# Recognition of a loop and its flanking helices on VapI by an antibody Fv

This site on the plasmid maintenance system antidote protein VapI, from Micrococcales, posed a problem of mixed chemistry. A short polar loop ran between helices, and charged side chains lay close to aliphatic ones and to exposed peptide groups. A binder had to cover nonpolar surface while compensating the polar groups from which it displaced water.

Target sequence: MPNRNGSTLLDRTVAGEVRAEIARHRDVSVSHIAEALDIRRATLSARLNGHVPFSPSLLSDVAQLLGTSASALTARAEALIANSDRASA

The binder was an antibody Fv, with its heavy and light chains marked here as HC and LC. Residues are numbered sequentially along each chain, not by an antibody convention.

Starting Fv sequence: VH: QVQLVQSGAEVKKPGSSVKVSCKASGYNLSYDYMHWVRQAPGQGLEWIGYIYLFLGQTEYNQNFKDKATITADESTNTAYMELSSLRSEDTAFYFCARGPGARLYWGQGTTVTVSS VL: DIQLTQSPSSLSASVGDRVTMSCKSSQSIYSSVQKKDLLAWYQQKPGKAPKLLIYWASTLESGVPSRFSGSGSGTDFTLTISSLQPEDIATYYCHQGNVPLTFGGGTKLEIK

The two are predicted to dock like this:
């Protein structure tokens, strides 16, 4: 029986892909994104660290700011999970 | 109210090292880039490097890779820059500056004087 | 590295004059993420830290007098002071926000 850590793992992996995208754009920070989206820095930080899942709308807004899409970041996260499963098999 | 307060002036002998601090208040320093910039007397501004603590990233100007080490301590909200093997040409004002790269807000500066 | 060339290196003007100075980058500094040119202008007085005046080429920083303005795009940028005041004596630096960060050589502004 698969446990529910897969959905939790997906949330953390999506957060990791958002962090990776921020790192590619060294002119963008947590402060910049929070200001642009009119949200608290701590709210954004909790999602980026994987403590709280991104809502679909927040993920979409952040992704658009970073020049990408929620679907692209989610697909990258799913690919990483699939590769990790193969490596540990 | 956001402030960056740097440590006081330093007078050092050649070959020694110095560690300059930059204490941030009014925001969590991990949420933004902290840059270090130097200005030799009567000269322009030269970027040394940055730390972005949220992602654990540092990058250095190639001219400073063997000279400067940038660190930060989230628990004290303080960034540091250490200069090693000091030479007289390291005499300068040293600034911390926060922000994304196009929008910097500066500390008051720290004078480092290297003389025999 | 992106080089910034400021001109003139020094400038002398009278109180009330319109003052203009130039910053040219060796390549585009437009950010598709921020949808802005990553160009800032700083004022620095002797013994003091640089003070942000303009960011994103043309956005006036809060608390900066409206006589300051920035313009330009692509690689050619201009800082303008519409009516020079005595307190505007300083050196002005342009700066581009791509890593590695670079600064122009400065324009030293003096009052006649």
């Amino acid at each position: 029986m698969p446990n529910r850590n897969g959905s939790t793992l997906l949330d953390r992996t999506v957060a990791g892909e958002v962090r990776a995208e921020i790192a590619r754009h060294r002119d963008v920070s947590v402060s910049h994104i929070a200001e642009a989206l009119d949200i608290r820095r701590a709210t954004l930080s909790a999602r980026l660290n994987g403590h709280v899942p991104f809502s679909p709308s927040l993920l979409s807004d952040v992704a658009q700011l970073l020049g990408t899409s929620a679907s692209a970041l989610t697909a990258r996260a799913e690919a990483l999970i699939a590769n990790s499963d193969r490596a540990s098999a | 109210q956001v402030q960056l307060v740097q440590s006081g002036a330093e007078v050092k002998k050649p070959g020694s090292s110095v560690k300059v601090s930059c204490k941030a208040s009014g925001y969590n320093l991990s949420y933004d880039y902290m840059h270090w910039v130097r200005q030799a007397p009567g000269q322009g501004l030269e970027w040394i490097g940055y730390i972005y603590l949220f992602l654990g990233q540092t990058e250095y100007n190639q001219n400073f890779k063997d000279k400067a080490t940038i660190t930060a301590d989230e628990s004290t909200n303080t960034a540091y820059m250490e200069l090693s093997s000091l030479r007289s040409e390291d005499t300068a004002f040293y600034f911390c500056a926060r922000g994304p790269g196009a929008r910097l807000y500066w500390g008051q500066g720290t004078t480092v004087t290297v003389s025999s | 590295d992106i080089q910034l060339t400021q001109s003139p290196s020094s400038l002398s003007a009278s109180v009330g004059d319109r003052v203009t100075m130039s910053c040219k980058s060796s390549q585009s500094i437009y950010s598709s993420v921020q949808k802005k040119d990553l160009l800032a202008w700083y004022q620095q007085k002797p013994g003091k830290a640089p003070k942000l005046l303009i960011y994103w080429a043309s956005t006036l920083e809060s608390g900066v007098p409206s006589r300051f303005s920035g313009s330009g795009s692509g690689t050619d940028f201009t800082l303008t002071i519409s009516s020079l005041q005595p307190e505007d004596i300083a050196t002005y630096y342009c700066h581009q926000g791509n890593v590695p960060l670079t600064f122009g050589g400065g324009t030293k502004l003096e009052i006649k």

Every structure and effect described here was computed, not measured. In the starting model, HC CDR1 lay against the target loop and the helix beginning at Val30, while HC CDR2 reached the helices bearing target Arg19 and Leu48. Salt bridges joined HC Glu59 to target Arg26 and HC Arg103 to target Glu35, and LC CDR1 gathered around target Asp27. Each design was compared with the parent sequence, meaning the best one found up to that point.

## HC D32A

Replacing Asp32 in HC CDR1 with alanine greatly reduced predicted binding. The aspartate had formed a hydrogen bond with target Ser29 and rested against target Ser31, where the loop entered a helix. With alanine, the Fv could not be placed reliably. A methyl group cannot accept a hydrogen bond, so the replacement probably removed a polar anchor.

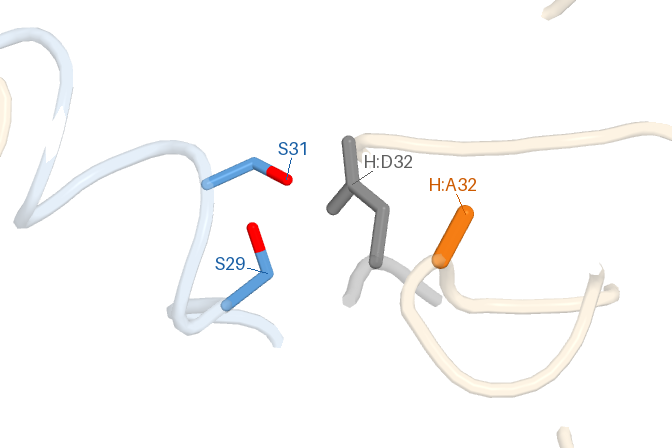
HC D32A beside target Ser29 and Ser31, with the old side chain in gray, the new one in orange and target residues in blue. Only one of the repeated predictions is pictured each time, with dashes for its possible hydrogen bonds; the description keeps to bonds found in a majority of the models.

## HC Y31Q

Glutamine in place of the neighboring HC Tyr31 gave a predicted loss. The tyrosine had lain against target Val30, Arg41 and Ser45, with its main chain hydrogen-bonded to those of target Val30 and Ser31. Glutamine kept only the contact with Arg41. New contacts from LC Gln34 and Trp56 to target His32 evidently did not compensate.

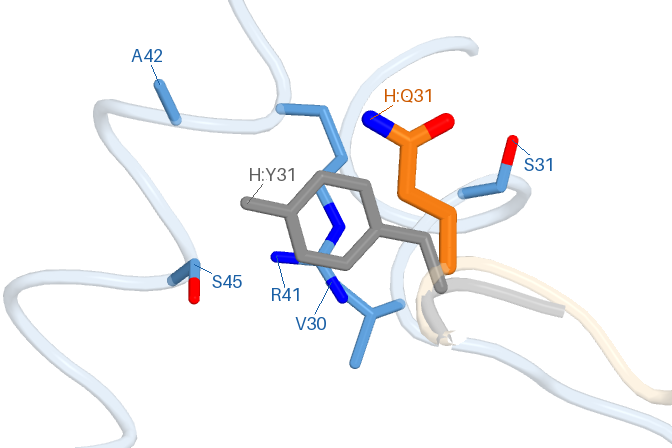
HC Y31Q with target Val30, Ser31, Arg41, Ala42 and Ser45.

## HC Y31D

With aspartate at HC position 31, predicted affinity was lower. The carboxylate formed a salt bridge with target Arg41, and the main chain still bonded to target Ser31. However, the contacts with target Val30 and Ser45 disappeared, and HC Asp32 no longer rested on target Ser31. The ion pair appeared to be a poor exchange for the broad surface of a ring.

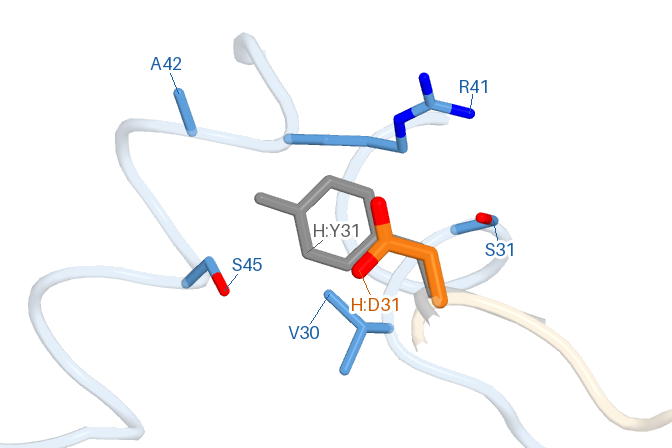
HC Y31D among target Val30, Ser31, Arg41 and Ser45.

## HC Y31E

The HC Y31E replacement reduced predicted binding. Although glutamate reaches farther than aspartate, it only grazed the tyrosine's former partners, and the main-chain hydrogen bonds were lost. LC Gln34 gained a hydrogen bond to target His32, but packing was lost between HC Asp32 and target Ser31 and between HC Phe54 and target Asn49, suggesting a wider loosening of the heavy chain.

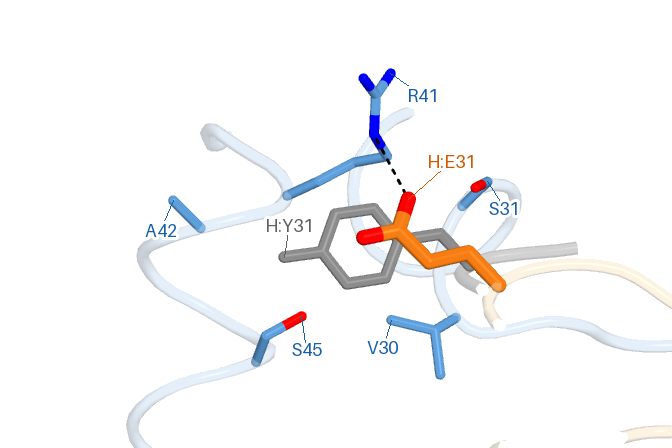
HC Y31E shown with target Val30, Ser31, Arg41 and Ser45.

## HC F54I

A large predicted loss followed the replacement of Phe54 in HC CDR2 with isoleucine. The phenyl ring had touched target Arg19, Val30, Ser45, Leu48 and Asn49, spanning several helical segments. The new design had no dependable binding geometry. Hydrophobicity alone seemed insufficient, perhaps because a smaller, branched side chain could not fill the space occupied by a flat ring.

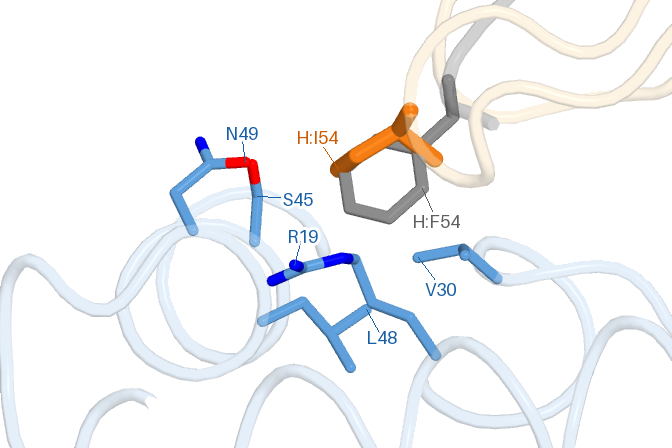
HC F54I with target Arg19, Val30, Ser45, Leu48 and Asn49.

## HC Y50M

Exchanging Tyr50 in HC CDR2 for methionine lowered predicted affinity. Either residue made only glancing contact with target Arg26, so direct interactions did not explain the result. Elsewhere, the main-chain hydrogen bond between HC Tyr31 and target Val30 was lost. The ring at position 50 may have helped to support the binding loops.

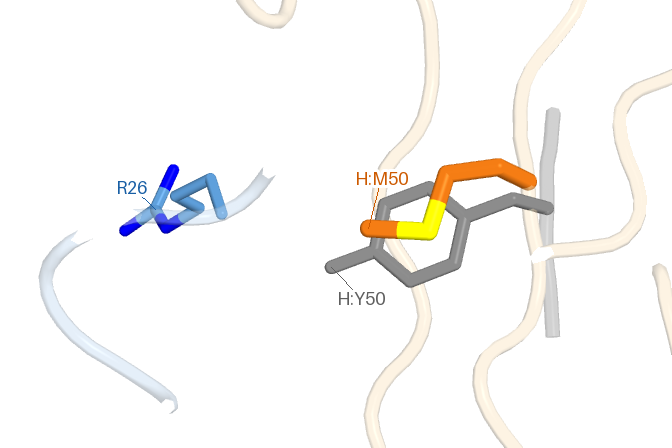
HC Y50M near target Arg26.

## HC L55D

Predicted binding was sharply reduced when Leu55 in HC CDR2 became aspartate. Leucine had covered a helical patch formed by target Arg19, Ile22 and Ala23, and the new design yielded no trustworthy model of the complex. Despite the nearby arginine, this patch probably presented mostly hydrocarbon, against which a carboxylate would be costly to desolvate.

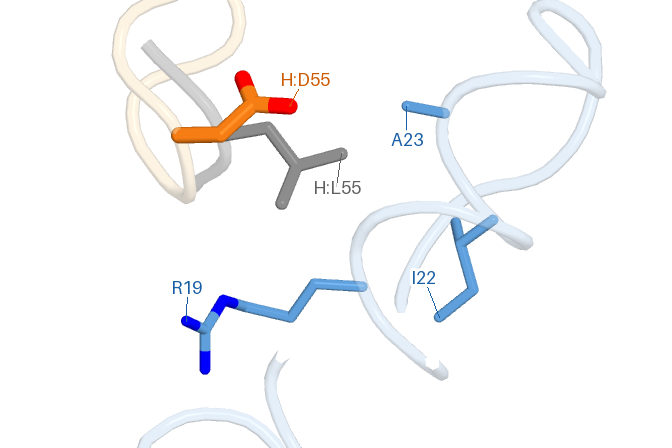
HC L55D beside target Arg19, Ile22 and Ala23.

## HC F54T

Threonine at HC position 54 gave much lower predicted affinity. The ring that had nestled against target Val30, Leu48 and their neighbors was gone, and the position of the Fv became uncertain. Since polar threonine and nonpolar isoleucine both fared badly, the likely cause was what they shared: smaller size, β-branching and the lack of an aromatic face.

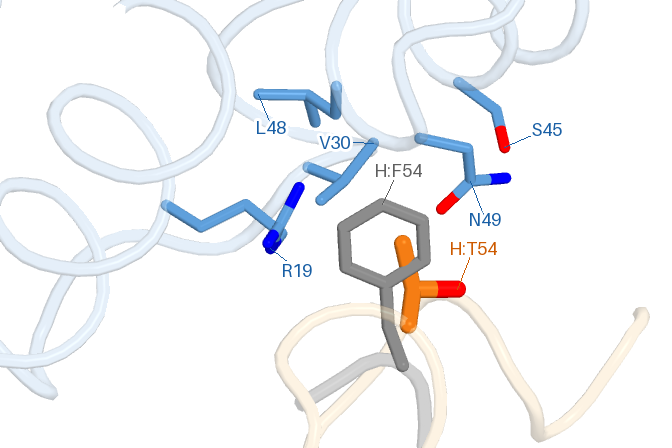
HC F54T among target Arg19, Val30, Ser45, Leu48 and Asn49.

## HC Y31F

The HC Y31F design left predicted binding essentially unchanged. Phenylalanine reproduced the tyrosine's packing against target Val30, Arg41 and Ser45 and preserved its main-chain hydrogen bonds. The hydroxyl therefore appeared dispensable. As its removal brought no advantage, the parent sequence kept tyrosine.

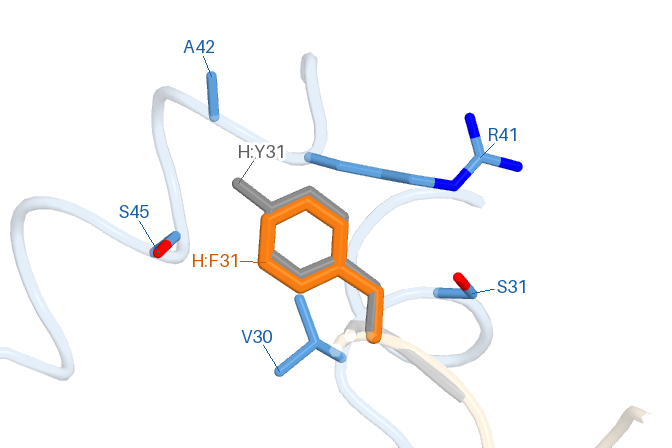
HC Y31F with target Val30, Ser31, Arg41 and Ser45.

## HC Y31P

Introducing proline at HC position 31 caused a large predicted loss. Tyrosine had paired its backbone with target Val30 and Ser31, whereas the proline design had no reliable bound arrangement. Proline lacks an amide hydrogen and restricts backbone rotation, so it plausibly disrupted this pairing in addition to removing the aromatic surface.

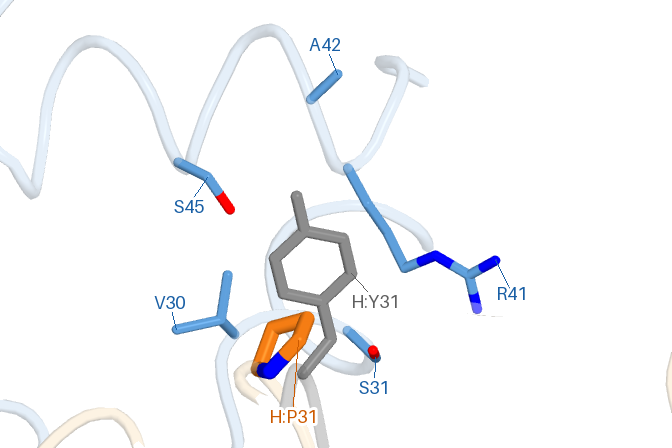
HC Y31P shown with target Val30, Ser31, Arg41 and Ser45.

## HC L55G

Trimming HC Leu55 to glycine reduced predicted binding. Of the packing against target Arg19, Ile22 and Ala23, only a faint contact with Ala23 remained, although HC Tyr33 gained a hydrogen bond to the backbone of target Arg26. The loss was milder than with aspartate, suggesting that leaving the patch uncovered cost less than placing a negative charge on it.

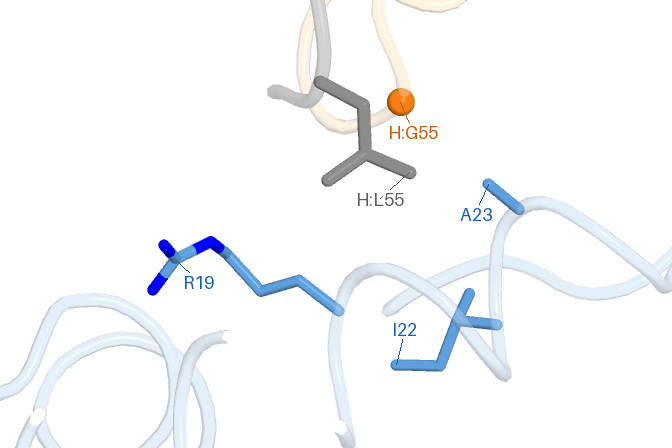
HC L55G beside target Arg19, Ile22 and Ala23.

## HC Y33R

Replacing Tyr33 in HC CDR1 with arginine improved predicted binding. Tyrosine had rested against target Arg26 and Ser29 and formed a hydrogen bond with the backbone of target Val28. Arginine gave up the Ser29 contact, kept the others and added a hydrogen bond to the backbone of Arg26. A guanidinium group on a flexible chain can donate to several carbonyls, which may explain why it suited this loop even beside another arginine.

Neighboring contacts also shifted and may have contributed. HC Asp32 exchanged its packing against target Ser31 for a hydrogen bond, the HC Tyr31 backbone lost its bond to that serine's side chain, and HC Phe54 lost contact with target Asn49. This design became the parent sequence.

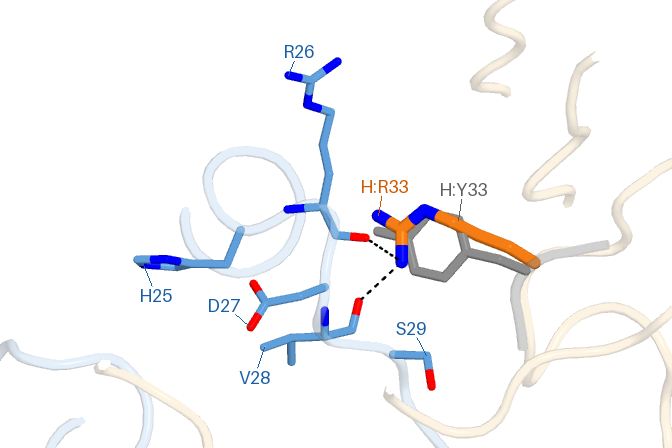
HC Y33R with target His25, Arg26, Asp27, Val28 and Ser29.

## HC N28T

Predicted affinity was about the same with threonine in place of Asn28 in HC CDR1. Neither residue made a persistent contact with the target, as expected for a position outside the interface. The replacement was not carried forward.

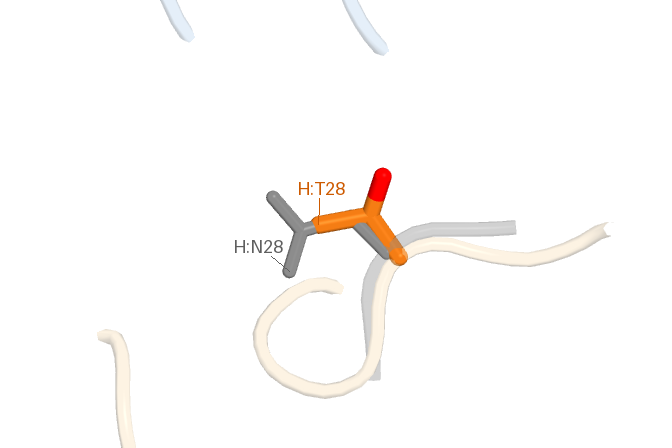
HC N28T, with no target residue close enough to be drawn.

## HC Y31D, revisited

Made in the parent sequence containing HC Arg33, the HC Y31D replacement gave a predicted loss. Aspartate again paired with target Arg41, but it lacked the packing against target Val30 and Ser45 and the main-chain bonds to Val30 and Ser31. An added contact between LC Val33 and target Leu66 did not make up the difference. In neither background did the salt bridge substitute for the ring.

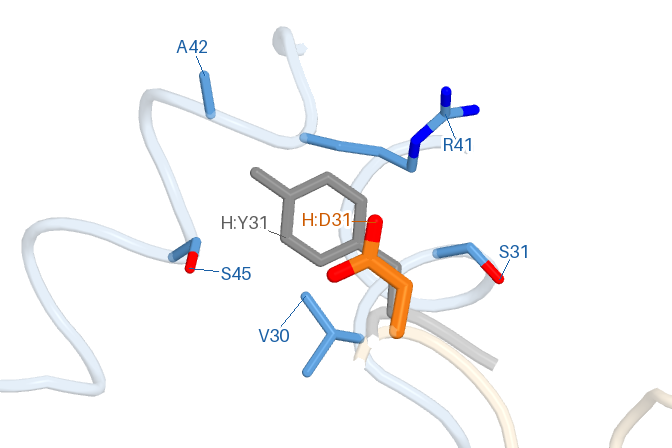
HC Y31D beside target Val30, Ser31, Arg41 and Ser45.

## HC Y31W

Enlarging HC Tyr31 to tryptophan produced no clear predicted gain or loss. The indole lay against target Val30 and Arg41 and touched Ala42 instead of Ser45, while the backbone pairing survived. The position thus seemed to accept aromatic rings of different sizes. Tyrosine remained in the parent sequence.

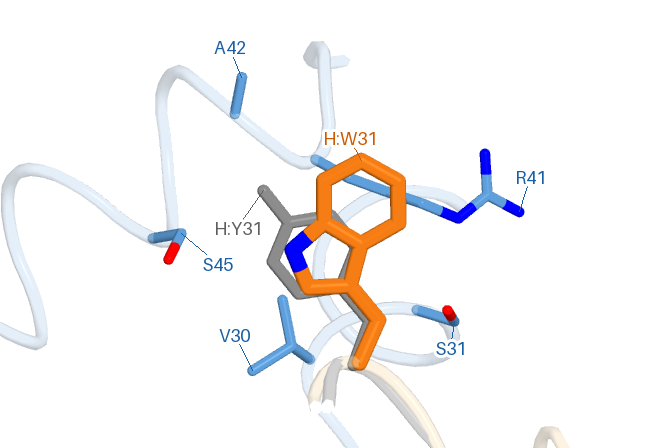
HC Y31W with target Val30, Ser31, Arg41, Ala42 and Ser45.

## HC Y31E, revisited

Glutamate at HC position 31, now alongside HC Arg33, lowered predicted affinity. This time it was well engaged, keeping the packing and main-chain bond with target Val30 and forming a salt bridge to target Arg41 and a hydrogen bond to target Ser45. The LC also gained contacts with target His32 and Leu66.

These contacts did not readily explain the loss. One clue was the missing main-chain bond to target Ser31: of all the residues tried here, only the aromatic ones maintained backbone pairing with Val30 and Ser31 together.

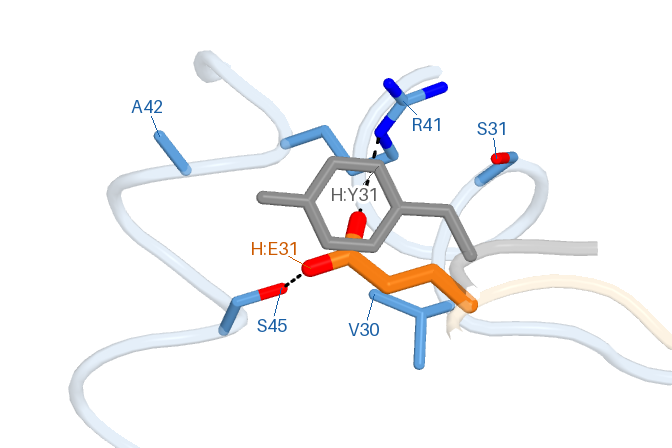
HC Y31E among target Val30, Ser31, Arg41 and Ser45.

## HC Y52F

Phenylalanine in place of Tyr52 in HC CDR2 brought a predicted gain. The ring stayed against target Ser29, the hydroxyl's hydrogen bond to the backbone of target Val30 disappeared, and HC Phe54 regained contact with target Asn49. The hydroxyl may have cost more to desolvate than its bond returned, or its removal may have let CDR2 settle more favorably. The replacement joined HC Y33R in the parent sequence.

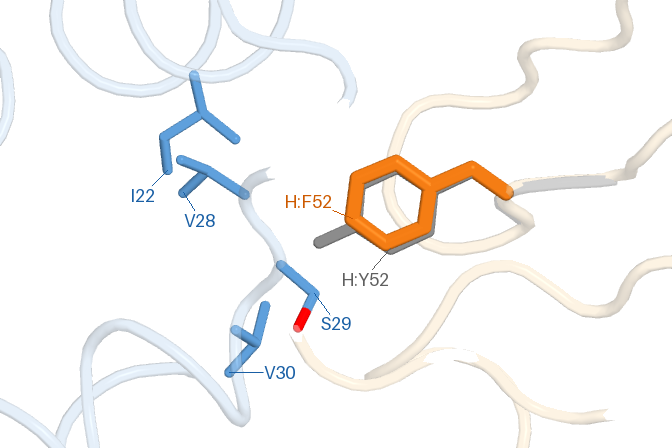
HC Y52F with target Ile22, Val28, Ser29 and Val30.

## HC D32Y

With tyrosine replacing HC Asp32, predicted affinity was far lower. In the parent sequence, the aspartate formed hydrogen bonds with target Ser29 and Ser31, and no convincing complex emerged without it. Small alanine and bulky tyrosine both caused large losses, which pointed to a need for the compact carboxylate more than to a simple size limit.

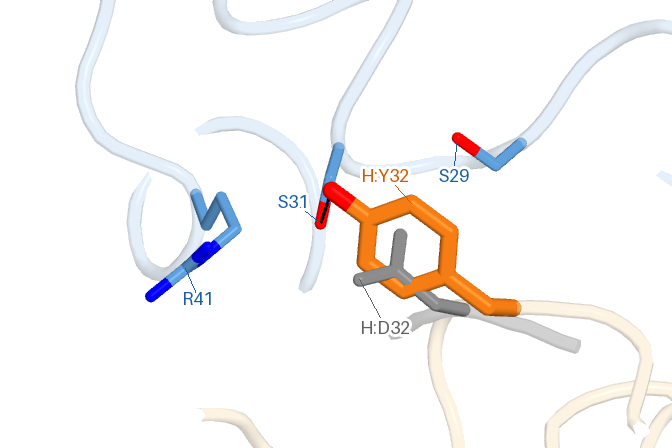
HC D32Y near target Ser29, Ser31 and Arg41.

## The resulting design

The best design carried HC Y33R and HC Y52F. Its predicted binding was greatly improved over that of the starting Fv, although the interface was modelled with only moderate confidence.

Final Fv sequence: VH: QVQLVQSGAEVKKPGSSVKVSCKASGYNLSYDRMHWVRQAPGQGLEWIGYIFLFLGQTEYNQNFKDKATITADESTNTAYMELSSLRSEDTAFYFCARGPGARLYWGQGTTVTVSS VL: DIQLTQSPSSLSASVGDRVTMSCKSSQSIYSSVQKKDLLAWYQQKPGKAPKLLIYWASTLESGVPSRFSGSGSGTDFTLTISSLQPEDIATYYCHQGNVPLTFGGGTKLEIK

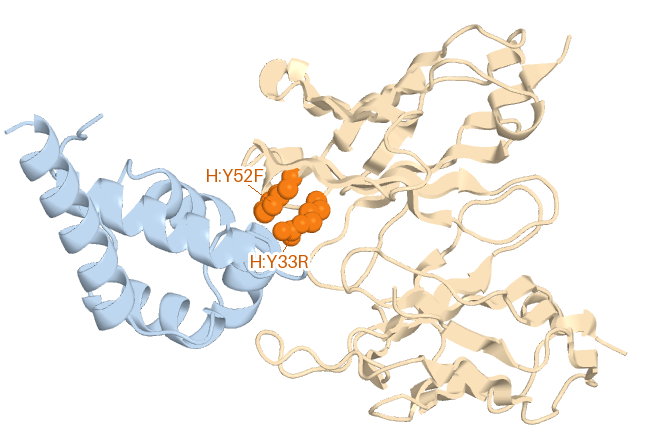
The whole final complex, with the target in pale blue, the binder in pale orange and the side chains introduced by HC Y33R and Y52F as orange spheres.

## What the site asked of a binder

Along the target loop and the start of the following helix, the predictions favored well-placed hydrogen bonding groups: aspartate at HC 32 for target Ser29 and Ser31, and arginine at HC 33 for the backbone of target Arg26 and Val28. Around these they favored aromatic and aliphatic surfaces. HC 31 accepted tyrosine, phenylalanine or tryptophan, HC 52 and HC 54 did best with phenylalanine, and HC 55 with leucine. Tyrosine was preferred to methionine at HC 50 despite little direct contact. The LC contacts and the salt bridges from HC Glu59 and Arg103 were not tested by replacement.

The predictions disfavored removing the carboxylate at HC 32, placing proline, glutamine or an acid at HC 31, substituting a smaller branched residue at HC 54, and putting aspartate or glycine at HC 55. In particular, they favored keeping a ring or a leucine against target Arg41 and Arg19, respectively, over offering either arginine an opposite charge.